# Fitting a nanobody to the surface of YunG

A lone tryptophan sits in a loop at the site explored here, a surface of YunG from Hyphomicrobiales that mixes nonpolar and charged side chains. The binder is a nanobody, and each variant makes one or two replacements in the running best. All structures and outcomes described here are computed predictions, with no experiment behind them.

Target sequence: MTFEDEMRVLTCLTEAWSAESSSQWSPHNPAAGQCGVTAALVQDRFGGRILKTRIGSSFHYYNEIAGRRIDFTESQFDEPPDPEDRPALRDEAAADGTPAQFAALTARFDAAWRRRKQGSS

Starting nanobody: QGQLVESGGGLVQPGGSLRLSCADAGSTSSISIMGWYRQAPGKERELVARIMYYTTTAYADFVKGRFTISRDNAKSTLYLQMNSLKPEDTAMYYCAKIVILPNGDIETYWGQGTRVTVSA

In silico complex, binder last:
Amino acid sequence: MTFEDEMRVLTCLTEAWSAESSSQWSPHNPAAGQCGVTAALVQDRFGGRILKTRIGSSFHYYNEIAGRRIDFTESQFDEPPDPEDRPALRDEAAADGTPAQFAALTARFDAAWRRRKQGSS
Amino acid sequence: QGQLVESGGGLVQPGGSLRLSCADAGSTSSISIMGWYRQAPGKERELVARIMYYTTTAYADFVKGRFTISRDNAKSTLYLQMNSLKPEDTAMYYCAKIVILPNGDIETYWGQGTRVTVSA
């Protein structure tokens, strides 16, 4: 994944994250509470693996693309997570949210992605 | 006038080390990507390294494991640890911050640069 691709993904995610994709969403912490649905969406669109690390009594989910760790939602944390890089299944990550939250995220992401693809260069 | 201020440049012999710092005094955004760029005389500005937050980093191929980018968000400071420096690394080094707004628009901020000279 190129730097330009990472920028475009993060830009589209930032636009897509909303109260409809996470009950913890806020303008000051837009990635909050949606790491699982975000990781699943990213895998669906860009491939790679989903990884996880334990945070307290739950898991934090993120991605590995082309052999490199990418965590689009780590901005939600006040301190760096300790990435254990444990494998996770797509359905496990998606189930960290609800089907309605995943659908809302996906629809908004795809719309943002299409809008930016139209001037392609 | 950027809100980014680089420091830590200087003159160093080949094989030496420097640690660059970039103070981000005006930042309030939690969604941003920061990076180091460099520009040698007569050449275009090129990416050296970038970091999203804590662990999502990428490096230009010429770095070859010699440099490490890091970001201390509590101190609003970006770092570049440069080891095994070569004369080819001689350039003006710039800090950049790309802020992503909730509507998906981006704003890019540049520092004024800090000079690195690697010479025998």

Residues are numbered sequentially along each chain, not by an antibody scheme.

## The acidic stretch and the first helix

Q: In CDR2, binder Y54 lies against target E74, E79, P80 and P81 and hydrogen-bonds to the backbone of F77 and D78. What does Y54D do?

A: Predicted binding is far weaker. Aspartate keeps the backbone hydrogen bond to target E74 but loses the other contacts, and the pose shifts. It also puts a negative charge beside E74, so repulsion is a likely cause. The starting design remains the running best.

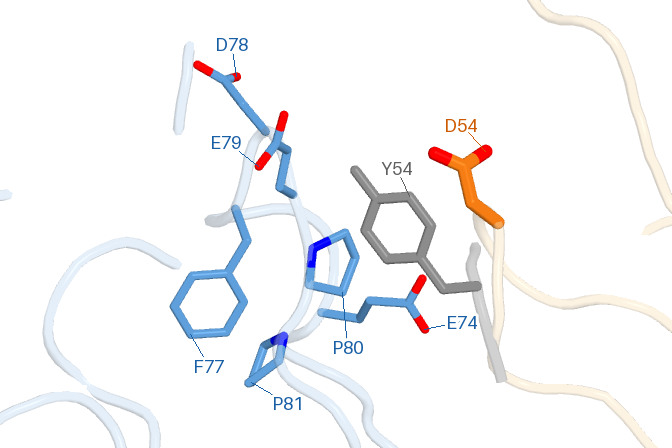
Y54D beside target E74 and F77 through P81, with the old side chain gray, the new one orange and target residues blue. Each close-up shows one of several predicted models, with close polar atoms joined by dashes; the text goes by what most predictions agree on, which may be fewer bonds.

Q: What happens with I98M, in CDR3?

A: Predicted binding is essentially unchanged. Like isoleucine, methionine rests against F3 and M7 on the target's first helix. Either nonpolar shape seems adequate here, and I98 stays.

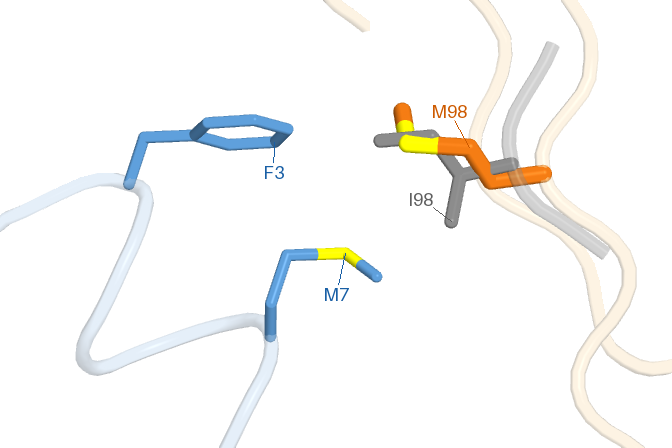
I98M with target F3 and M7.

Q: Back in CDR2, how does Y54L fare?

A: It is expected to bind about as well as the running best. Leucine retains only the backbone bond to target E74 and contact with P80, while binder Y53 picks up target P80 and the F77 backbone. The neighbour may be compensating. Y54 stays, but its ring appears dispensable, which points to charge or polarity as aspartate's problem.

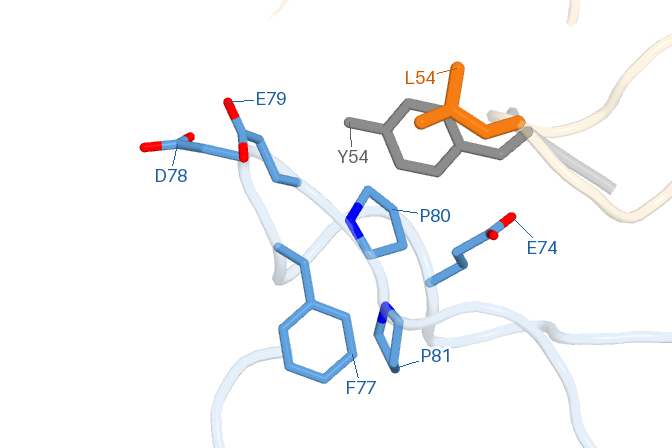
Y54L with target E74 and F77 through P81.

Q: What if both CDR2 tyrosines become basic, through Y53K and Y54R?

A: The pair is predicted to improve binding and becomes the running best. Binder K53 keeps the tyrosine's contacts with target E74 and S75, reaches P80, and adds hydrogen bonds to E74 and the F77 backbone. Binder R54 trades hydrogen bonds to the target backbone at F77 and D78 for ones at P80 and P81, and forms a salt bridge with D82.

Positive charge plausibly suits this acidic stretch, though neither replacement can take the credit alone.

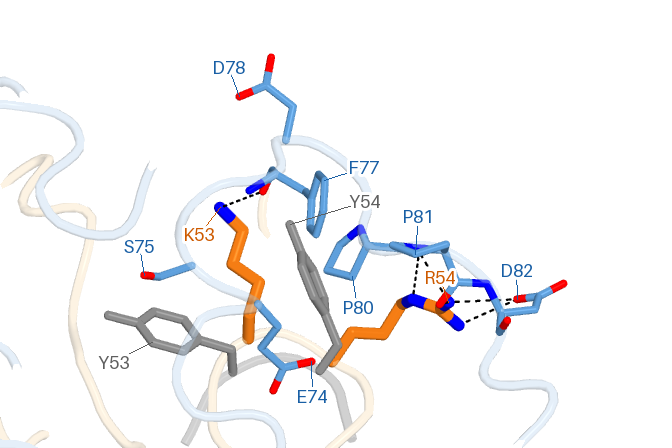
Y53K and Y54R among target E74, S75, F77, D78, P80, P81 and D82.

Q: Binder R50, in CDR2, touches target F3 and forms a salt bridge with E6, but also lies near the positive R68. What comes of R50Y?

A: This variant is a much poorer predicted binder, so R50 stays. Tyrosine contacts target F3, M7 and L10 and hydrogen-bonds to E6, but the nanobody adopts a different pose. The lost salt bridge may have helped set its orientation.

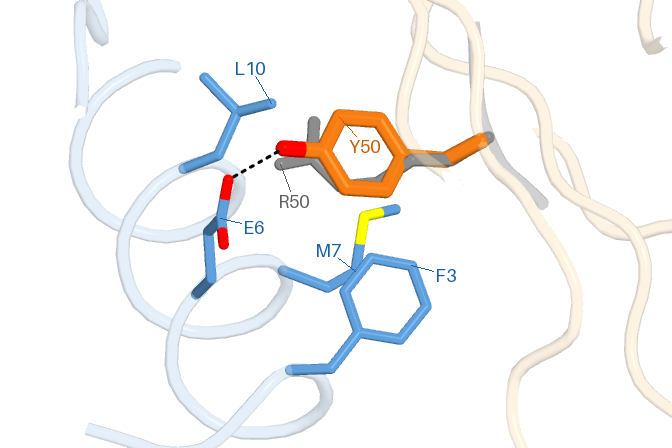
R50Y with target F3, E6, M7 and L10, the old binder laid onto the new pose.

## CDR1, CDR3 and the nonpolar face

Q: How does I33V in CDR1 work alongside K53Q in CDR2?

A: Predicted binding is weaker, and neither replacement is kept. Binder I33 spans target F3, M7 and L10, whereas the shorter valine reaches only M7. Binder Q53 merely rests against target E74, without lysine's hydrogen bonds, and the salt bridge from binder R54 to target D82 disappears. Both patches lose contacts, so the blame cannot be divided.

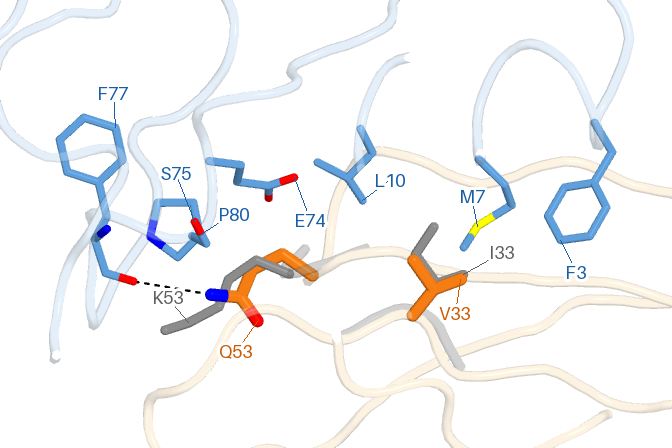
I33V and K53Q with target F3, M7, L10, E74, S75, F77 and P80.

Q: What is the effect of adding a methyl group in CDR1, with S30T?

A: There is little change in predicted binding. Serine's hydrogen bond to the backbone of target H28 is lost, and threonine finds no lasting contact, suggesting that the bond contributes little. S30 stays.

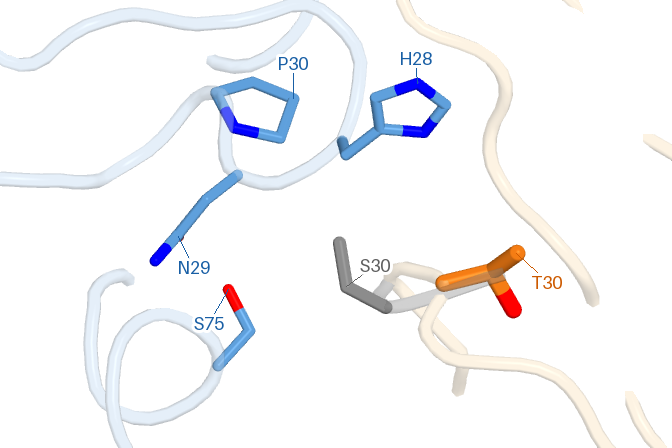
S30T near target H28, N29, P30 and S75.

Q: And an aromatic ring in CDR1, with I33F?

A: It is predicted to impair binding severely and is dropped. Phenylalanine touches the same target residues as isoleucine, F3, M7 and L10, so the contacts do not explain the result. One possibility is that the rigid ring fits the space poorly.

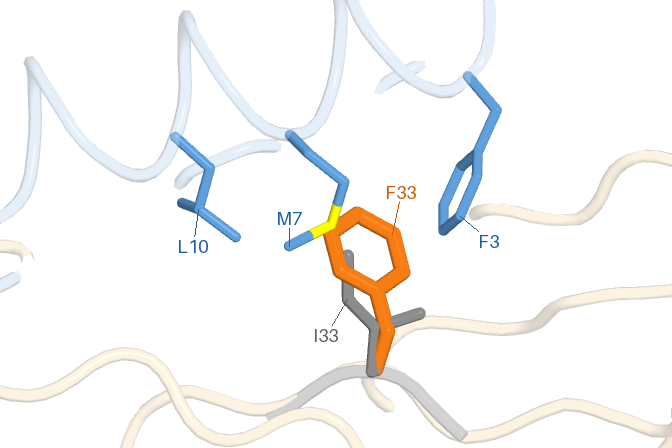
I33F against target F3, M7 and L10.

Q: In CDR3, binder P102 only grazes target T14, E15 and P27. What does P102L do?

A: Predicted binding is stronger, making this the running best. Leucine settles against P27 and P30 in a target loop, probably because its projecting side chain covers nonpolar surface that proline's compact ring cannot reach. The hydrogen bond from binder S30 to target H28 is lost along the way.

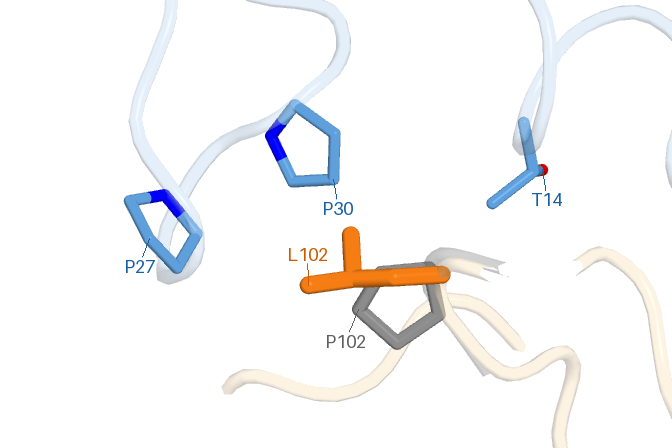
P102L with target T14, P27 and P30.

Q: Binder I31, in CDR1, meets the target's tryptophan, W17, along with L10, T14 and P30. How does I31T compare?

A: The variant is expected to be a weaker binder and is set aside. The smaller, more polar threonine only brushes target P30 and S75. Binder R54 gains a salt bridge with target E79, but that apparently cannot make up for the lost nonpolar packing.

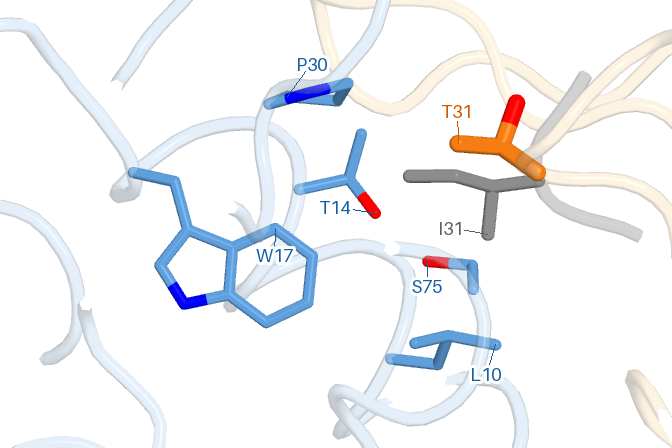
I31T with target L10, T14, W17, P30 and S75.

Q: I33L keeps the size of this CDR1 side chain and moves its branch point. What follows?

A: Predicted binding weakens, and I33 stays. Leucine holds target M7 and L10 but loses F3, while binder I98 loses target M7. A new salt bridge from binder D105 to target R116 does not offset this. Together with the phenylalanine result, it suggests that shape matters here as well as hydrophobicity.

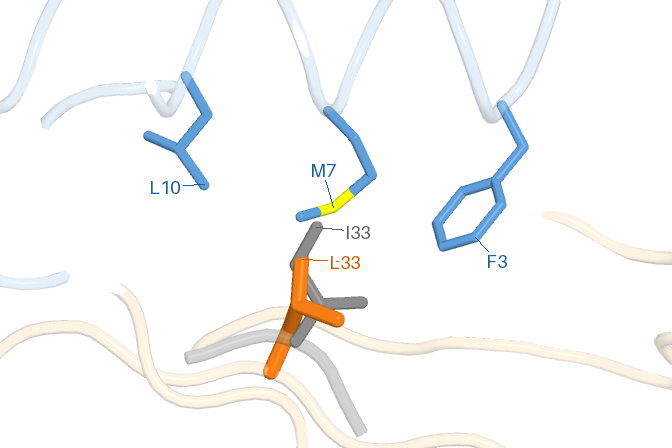
I33L beside target F3, M7 and L10.

Q: What about proline in CDR1, with I31P?

A: It is expected to be a far weaker binder and is not carried forward. Proline keeps target P30 but loses L10, T14 and W17. It also restricts the backbone and removes an amide hydrogen, which may explain why it costs more than threonine.

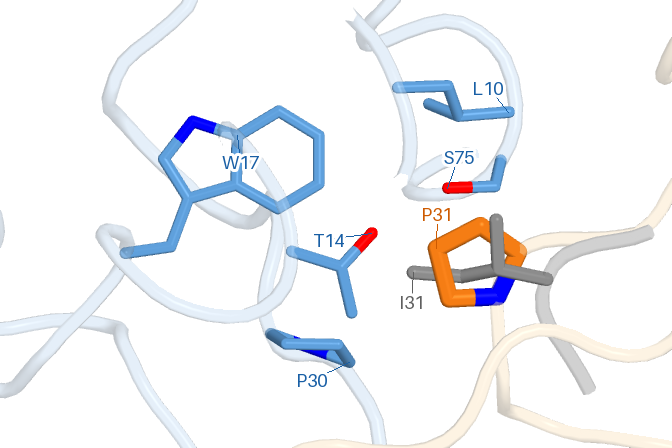
I31P with target L10, T14, W17, P30 and S75.

Q: How does a long, charged side chain do at the same position, with I31R?

A: This replacement is predicted to impair binding, so I31 stays. Despite its length, arginine lies against only target P30, leaving L10, T14 and W17. Every replacement tried here gives up those contacts, which suggests they are the source of isoleucine's value.

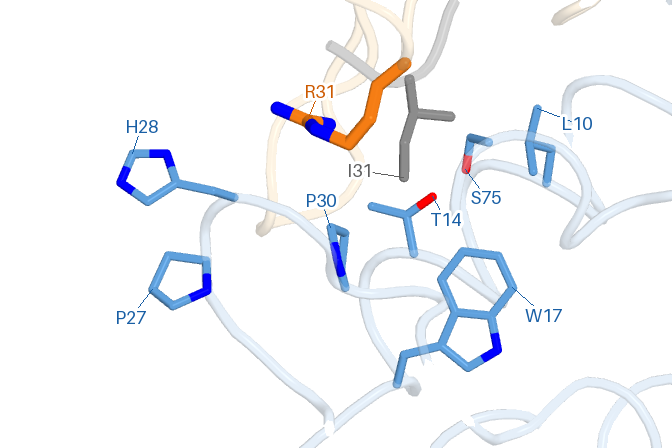
I31R among target L10, T14, W17, P27, H28, P30 and S75.

## CDR2 around the target's E74

Q: What happens when T55D in CDR2 is combined with N103Y in CDR3?

A: Predicted binding is much weaker, and both are discarded. Binder T55 makes backbone hydrogen bonds with target R69 and E74, bonds to E74 through its side chain and touches P83. Aspartate holds none of these. Binder position 103 only skims the target near E15 and R116, before and after.

An acid near target E74 is the likelier culprit, echoing Y54D, but this variant does not isolate it.

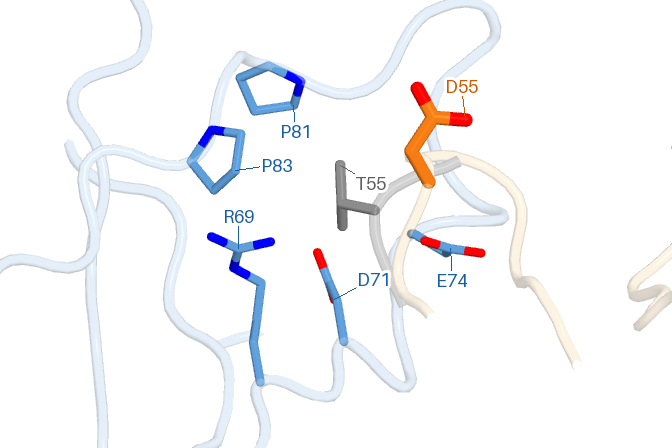
T55D with target R69, D71, E74, P81 and P83.

Q: K53F returns an aromatic ring to CDR2. What is the result?

A: The variant is a poorer predicted binder, and K53 stays. Phenylalanine still lies against target E74 and S75, but loses P80 and the hydrogen bonds to E74 and F77. Binder R54 also loses its packing against target P80. Lysine's reach and charged tip seem better suited to this spot.

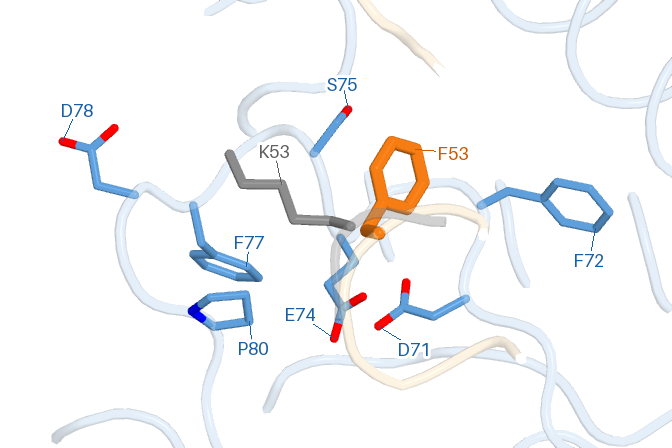
K53F with target E74, S75, F77, D78 and P80.

Q: What does T55H do in the same loop?

A: Predicted binding stays about level, and T55 is retained. Histidine keeps the backbone bond to target E74 and the contact with P83, losing threonine's other hydrogen bonds. Binder R54 switches its salt bridge from target D82 to E79. Threonine's hydroxyl therefore appears to be optional.

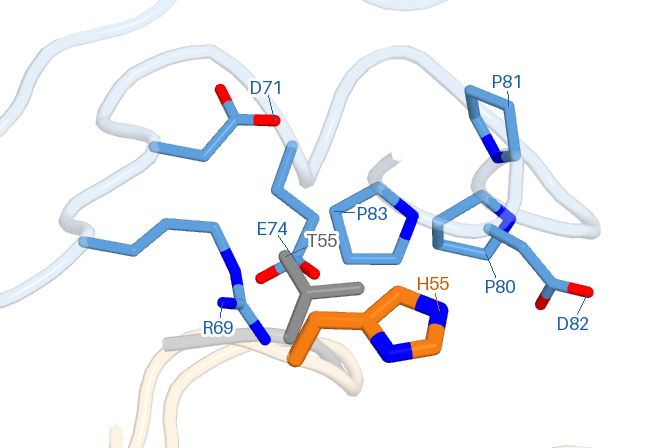
T55H with target R69, D71, E74 and P80 through P83.

## The whole interface

The best design overall carries Y53K, Y54R and P102L. Its predicted binding is far stronger than that of the starting nanobody, and its interface is modelled with confidence.

Final nanobody: QGQLVESGGGLVQPGGSLRLSCADAGSTSSISIMGWYRQAPGKERELVARIMKRTTTAYADFVKGRFTISRDNAKSTLYLQMNSLKPEDTAMYYCAKIVILLNGDIETYWGQGTRVTVSA

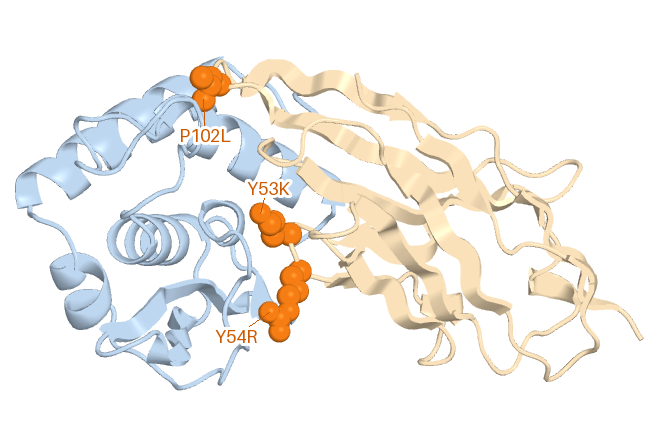
The final complex, with the target pale blue, the binder pale orange and side chains that differ from the start as orange spheres.

On YunG's nonpolar face, the predictions favor closely fitted aliphatic side chains. Binder I31 covers target L10, T14, W17 and P30, binder I33 spans target F3, M7 and L10, and binder L102 extends the patch to target P27. They also favor keeping binder R50, paired with target E6.

Along the target's acidic stretch from E74 to D82, the predictions favor lysine and arginine together at binder positions 53 and 54, supported by CDR2 backbone hydrogen bonds. There is some latitude at binder positions 30, 55 and 98, where threonine, histidine and methionine respectively make little predicted difference.

The changes to avoid, by these predictions, are acidic side chains near target E74, tyrosine at binder position 50, phenylalanine at 53, polar residues or proline at 31, and a bulkier or differently branched side chain at 33.